The starting design was a 122-residue nanobody against a DUF4398 domain-containing protein from Nannocystis, modelled with its CDR2, CDR3 and framework all touching the target.

Target: MPRLSLGLWLVLVFACGESPREVYTQGMKAEGEAERGPCKLVFDPQIGQNVISGDQIQSCLKGQEEALALYDKASALGLKDLDFERTRERARERAKRLQGMLTTLRELEQPEYPGGKAP

Starting nanobody: EVQLVESGGGLVQPGRSLTLSCAASGFTVSNYAMGWYRQAPGKQRELVAAIEGVVYDYADSVKGRFTISRDNAKNSIYLQMNSLRPEDTALYYCALLVKVIRGGRLESEHYWGQGTQVTVSS

Predicted starting complex, target first:
């Protein structure tokens, strides 16, 4: 084979190297890293329970969205098994819950006067 | 009927501590987003600390000095205020955030207590 043809073949092989199953595995790895990192609840002795701060929720959401993006990519590449679809839906629901928590924190911070009512 | 009753305010010297309490009735504190707010004369009411479920947050100006907490058995939230400064002087309010639907839109509404005065002065 010509040297140029071999180089072209290597580029094409590496450009097409990821299967739907491999992308799904990458998503599960990203999810696990988020769960062990920013998504981890930490015991607060003053509050008396396991808690997570608003800053950590933002970081946790970013990690969960990265995993969800990889699951969406795996789906677009044709992955359809039932376990995968359940994992993807659970990830979507987690991201929605985290976004809801951030939205509530932002609403708590809204200025009182422009639409707030006194008791 | 929702009621929020703050207590624990007073006049203290800079560097001292106070604990504010908010006794709630008509709802279960662990089920809702709640917070402590303060309003100094001539200023807008601002969020100081918030708690919902396992999530908490603080205003930057009080991080490391103030701690929110919740006691589900007493249906109460608290604000522990350490290293108090004159600029912490304000009327402090406990609040409940409720989600309601108005005109087809999901909106948030605050229910407020009467407030408790904290004055930090030499």
């Amino acid at each position: 084979m010509p040297r140029l043809s071999l180089g072209l073949w290597l580029v094409l092989v590496f450009a097409c190297g990821e299967s739907p199953r491999e992308v799904y595995t990458q998503g599960m790895k990203a999810e696990g890293e988020a769960e062990r990192g920013p998504c981890k609840l930490v015991f607060d002795p003053q509050i008396g329970q396991n808690v997570i701060s608003g800053d950590q929720i933002q970081s946790c959401l970013k990690g969960q969205e990265e995993a969800l993006a990889l699951y969406d990519k795996a789906s677009a590449l044709g992955l359809k098994d039932l376990d995968f679809e359940r994992t993807r839906e659970r990830a979507r629901e987690r991201a929605k819950r985290l976004q809801g928590m951030l939205t509530t924190l932002r609403e708590l911070e809204q200025p009182e006067y422009p639409g707030g009512k006194a008791p | 009927e929702v009621q929020l009753v703050e207590s624990g305010g007073g006049l203290v010297q800079p560097g001292r501590s106070l604990t504010l309490s908010c006794a709630a009735s008509g709802f279960t504190v662990s089920n809702y987003a709640m917070g402590w707010y303060r309003q100094a004369p001539g200023k807008q009411r601002e969020l100081v600390a918030a708690i919902e479920g396992v999530v908490y947050d603080y205003a930057d100006s009080v991080k490391g000095r103030f701690t929110i907490s919740r006691d589900n058995a007493k249906n109460s939230i608290y604000l522990q205020m350490n290293s108090l400064r004159p600029e912490d002087t304000a009327l402090y309010y406990c609040a409940l955030l409720v989600k309601v639907i108005r005109g087809g839109r999901l909106e948030s509404e605050h229910y407020w207590g009467q407030g408790t005065q904290v004055t930090v002065s030499s």

Numbering runs sequentially along each chain, with no antibody scheme. In CDR2, V54 and Y56 made backbone hydrogen bonds to a target strand at I52, while V55 lay against the target's helical residues I57, M101 and L105. Binder A33, Y37, L47 and L97 surrounded target L108, and CDR3 residues K99 and S108 engaged target E107. All structures and outcomes here come from computation, not from an assay.

D57->T, in CDR2, was a predicted gain and became the working design. The aspartate had sat close to the negative charge of target E109, whereas threonine rested against target L105. Relief from repulsion probably helped, although binder V55 lost contact with target M101.

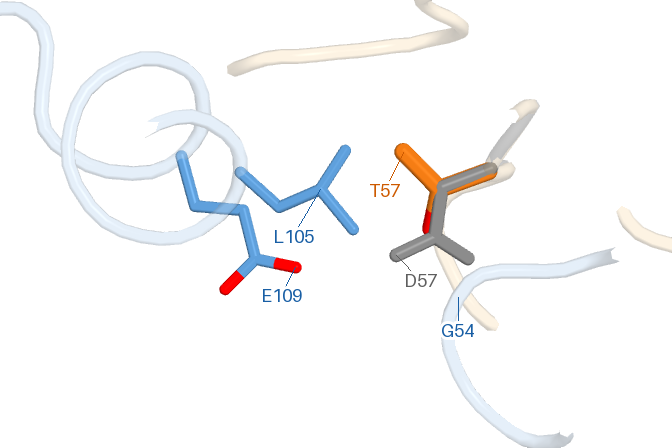
D57->T beside target G54, L105 and E109, with the old side chain gray, the new one orange and target residues blue. These views use one predicted model apiece and draw its polar contacts as dashes; a bond that most other predictions lack is treated as absent in the text.

A33->N + V55->L came out far behind in the prediction. A33, in CDR1, had touched target L108, and V55 had touched target I57 and L105. The variant could not be placed reliably. A polar asparagine beside the target leucine may have fitted poorly, but the two mutations were not separated.

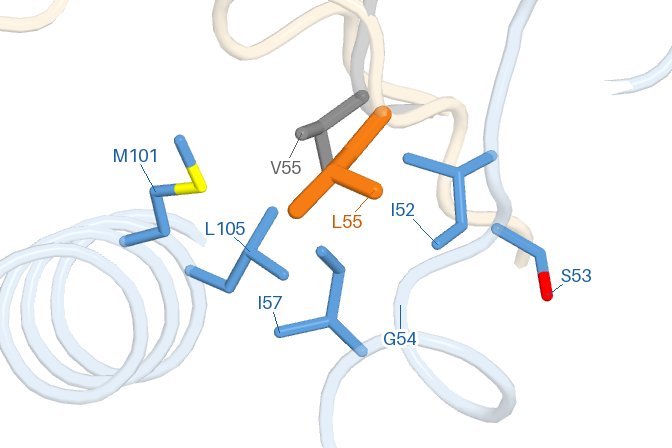
V55->L laid onto the earlier design's pose, with target I52, S53, G54, I57, M101 and L105.

I51->L + V54->I made no real difference to the prediction and was not kept. Either residue at binder position 51 touched target I47. Isoleucine 54 retained the contact with target L41 and the backbone bond to target I52, and added packing against I52. These conservative CDR2 swaps appeared to be tolerated.

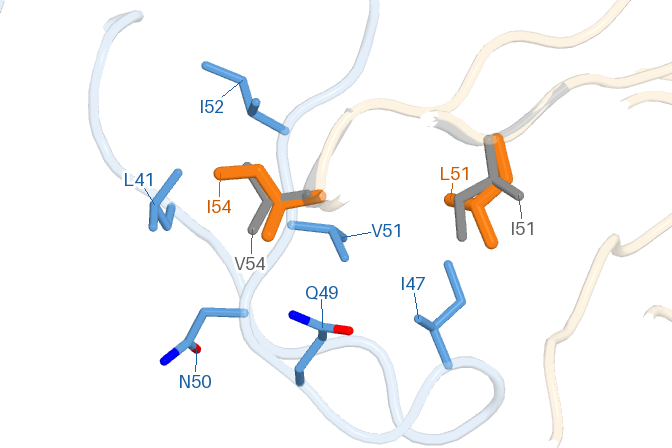
I51->L + V54->I near target L41, I47, Q49, N50, V51 and I52.

S108->D, in CDR3, was computed to be strongly unfavorable. Serine had hydrogen-bonded to target E107, and with aspartate no dependable binding arrangement emerged. The likely cause was replacing a hydrogen-bond donor with a negative charge facing another carboxylate.

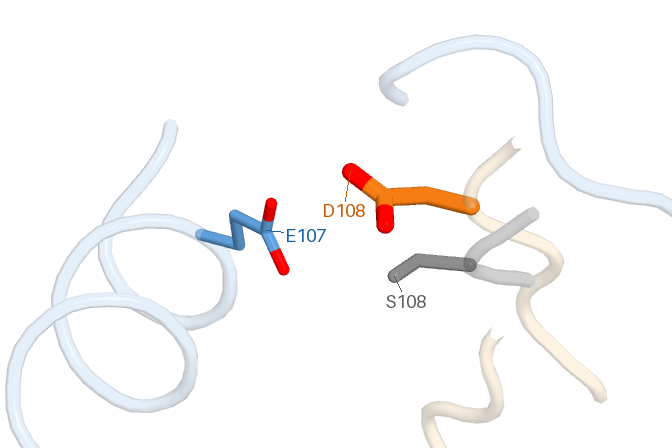
S108->D beside target E107.

R102->L left the prediction essentially unchanged, so arginine stayed. Neither side chain at this CDR3 position held a consistent contact with the target.

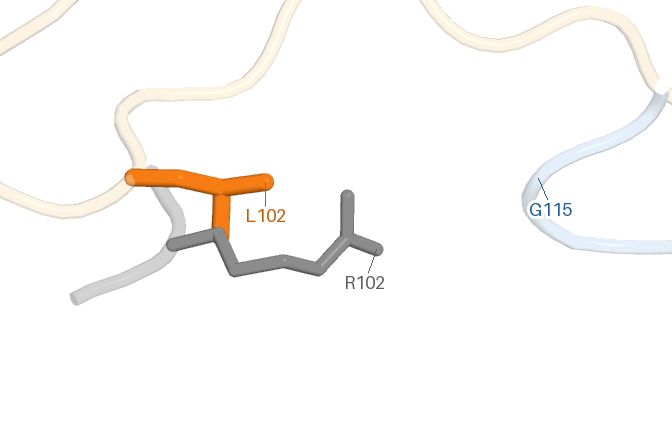
R102->L with target G115.

Y56->D brought a large predicted loss. Tyrosine had lain across target I47, V51, I52 and S53, with its backbone bonded to target I52 and G54. The variant had no convincing placement. A short, charged side chain presumably suited this largely hydrophobic patch badly, since burying a carboxylate strips away its water.

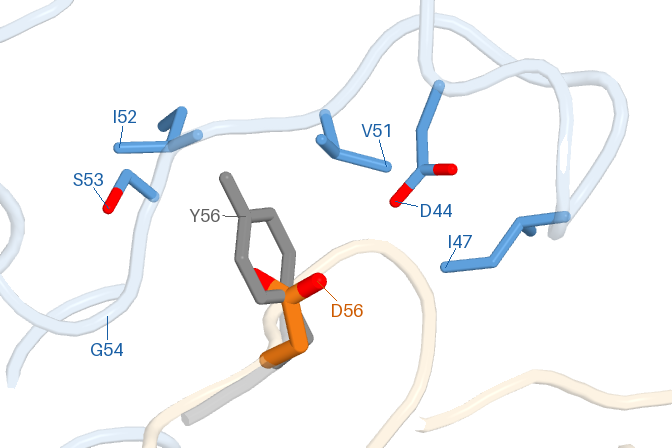
Y56->D among target D44, I47, V51, I52, S53 and G54.

With K99->L + S108->R, the design fell far behind in the prediction. Both original residues had engaged target E107, lysine by a salt bridge and serine by a hydrogen bond. Losing that pairing was a plausible cause, but the modelled complex was too uncertain to show new contacts, and neither mutation could be blamed alone.

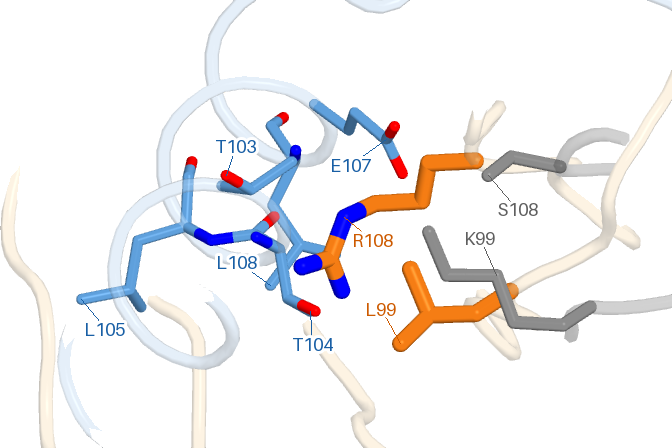
K99->L + S108->R laid onto the earlier design's pose, with target T103, T104, L105, E107 and L108.

E52->H, in CDR2, came out about level and was not adopted. Glutamate had only grazed target T104, while histidine reached target M101, T104 and L105. Elsewhere, binder V55 and S69 picked up target M101 and Q46, but binder A33 and T57 let go of target L108 and L105. These changes may have cancelled out.

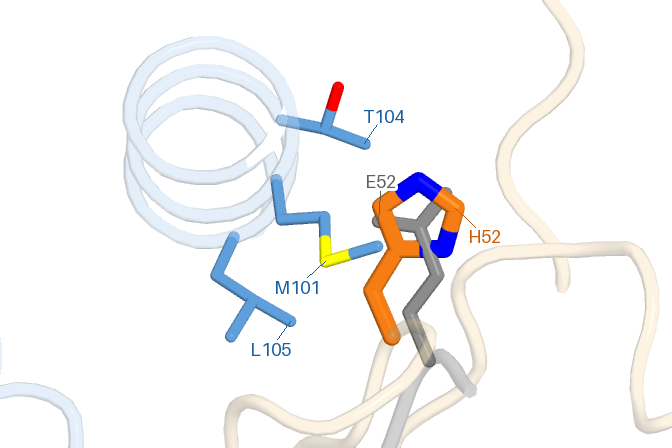
E52->H near target M101, T104 and L105.

V54->I on its own was computed to be neutral. It kept the backbone bond and the contact with target L41, and added packing against target N50 and I52, while binder S69 reached target Q46. The extra contacts brought no evident benefit, and the working design still carried only D57->T.

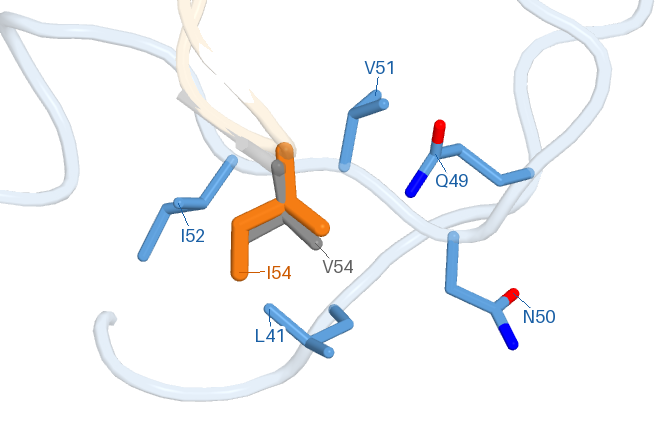
V54->I beside target L41, Q49, N50, V51 and I52.

V55->M produced a large predicted gain and joined the working design. Methionine preserved valine's contacts with target I57 and L105 and added target G54. Its longer, flexible side chain may have fitted better between the target helices and settled the surrounding interface. Binder E52 now rested on target T104, and framework S69 and R70 engaged target Q46, the latter through a backbone hydrogen bond.

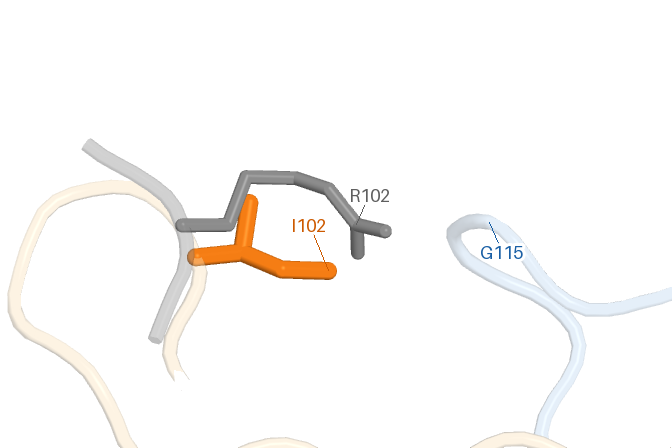
R102->I with target G115.

Just before that methionine was introduced, R102->I had been compared with the D57->T design, came out level in the prediction and was not kept. Like arginine and leucine at this position, isoleucine found no lasting target contact.

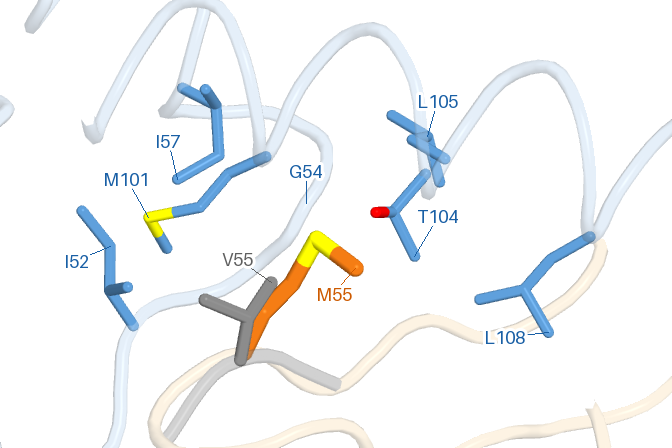
V55->M among target I52, G54, I57, M101, T104, L105 and L108.

M55->V + S108->R was computed to be strongly unfavorable against the working design carrying M55. Valine gave up target G54 and touched target I57, M101 and L105. Arginine replaced serine's hydrogen bond to target E107 with a salt bridge and also reached target Y113. Undoing the methionine could explain much of the loss, so arginine's own effect remained unclear.

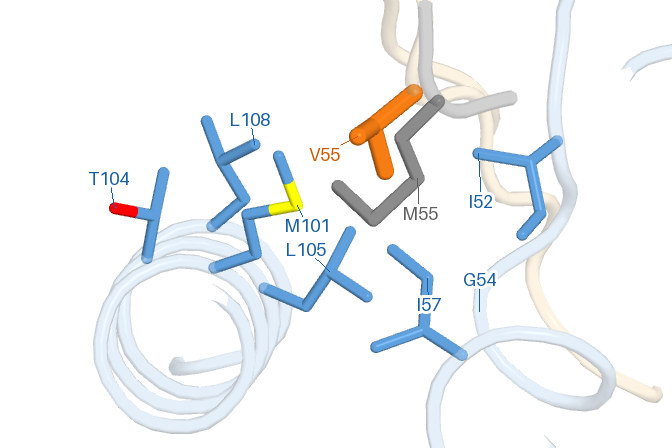
M55->V among target I52, G54, I57, M101, T104, L105 and L108.

Y56->I was neither a predicted gain nor a loss, and tyrosine stayed. Isoleucine stopped packing against target I52 and S53 but kept target I47 and V51 and the backbone bonds. Binder R70 and W112 gained contacts with target I47 and Y113, respectively. Set beside the aspartate result, this suggested that hydrophobic character mattered more here than an aromatic ring.

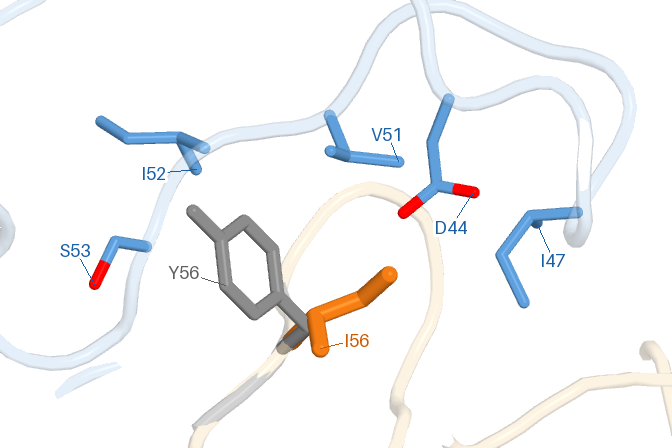
Y56->I near target D44, I47, V51, I52 and S53.

E52->A came out ahead in the prediction and was carried forward. Glutamate had rested on target T104, whereas alanine only brushed target T104 and L108, and the backbone of binder G53 lost a hydrogen bond to target Q49. The contacts did not explain the gain. Since histidine had been neutral in an earlier background, small size may have mattered beyond removing the charge.

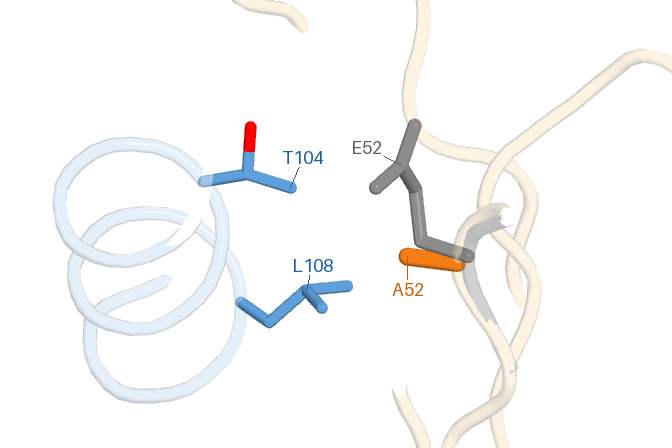
E52->A beside target T104 and L108.

H110->Y, in CDR3, hardly moved the prediction and was set aside. Tyrosine kept histidine's contact with target P111 and added a hydrogen bond to the backbone of target E107. Binder A50 lost contact with target L108, perhaps offsetting the new bond.

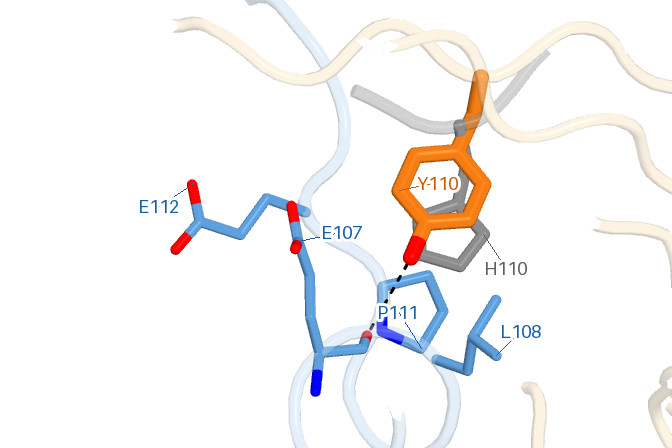
H110->Y near target E107, L108, P111 and E112.

N31->D + H110->F was computed to be favorable, and both mutations entered the working design. Position 31, in CDR1, had no persistent target contact before or after. Phenylalanine kept target P111 and also reached target L108, plausibly extending the nonpolar cover around that leucine. Neither mutation was tried alone, so the gain belonged to the pair.

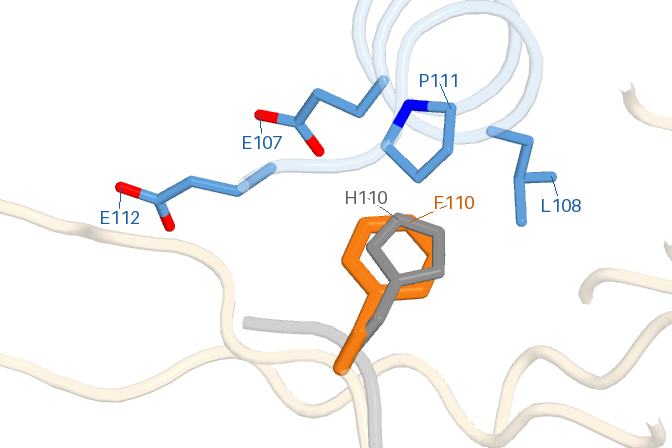
H110->F near target E107, L108, P111 and E112.

V54->M gave no clear predicted change, and valine was retained. Methionine added contacts with target L41 and M101 while the backbone bond to target I52 persisted. As with isoleucine, this position seemed to contribute mainly through its backbone.

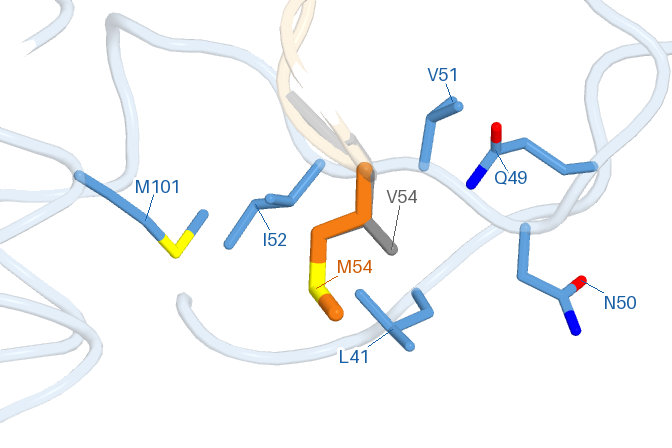
V54->M beside target L41, Q49, N50, V51, I52 and M101.

The best design overall carried N31->D + E52->A + V55->M + D57->T + H110->F. It came out far ahead of the start in the prediction, with a confidently modelled interface.

Final nanobody: EVQLVESGGGLVQPGRSLTLSCAASGFTVSDYAMGWYRQAPGKQRELVAAIAGVMYTYADSVKGRFTISRDNAKNSIYLQMNSLRPEDTALYYCALLVKVIRGGRLESEFYWGQGTQVTVSS

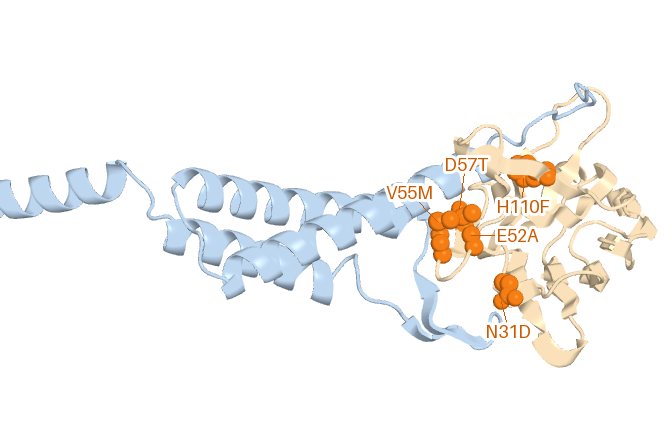
The whole final complex, with the target pale blue, the binder pale orange and side chains that differ from the start as orange spheres.

Against this target, the predictions favored a CDR2 whose backbone at positions 54 and 56 paired with the target around I52 and G54. They preferred methionine to valine at binder position 55, against target G54, I57 and L105, along with a hydrophobic tyrosine or isoleucine at binder 56, an uncharged threonine at 57 and a small alanine at 52. In the best design, binder L47, A50, L97 and F110 gave target L108 a nonpolar surround, binder K99 and S108 offered target E107 a positive charge and a hydrogen-bond donor, and framework T67, S69 and R70 held the target loop at Q46.

The predictions argued against acidic side chains at binder positions 57 and 108, near the target's glutamates, and at binder 56, over its hydrophobic patch. Larger side chains at binder 54 and hydrophobic swaps at 102 offered no predicted advantage.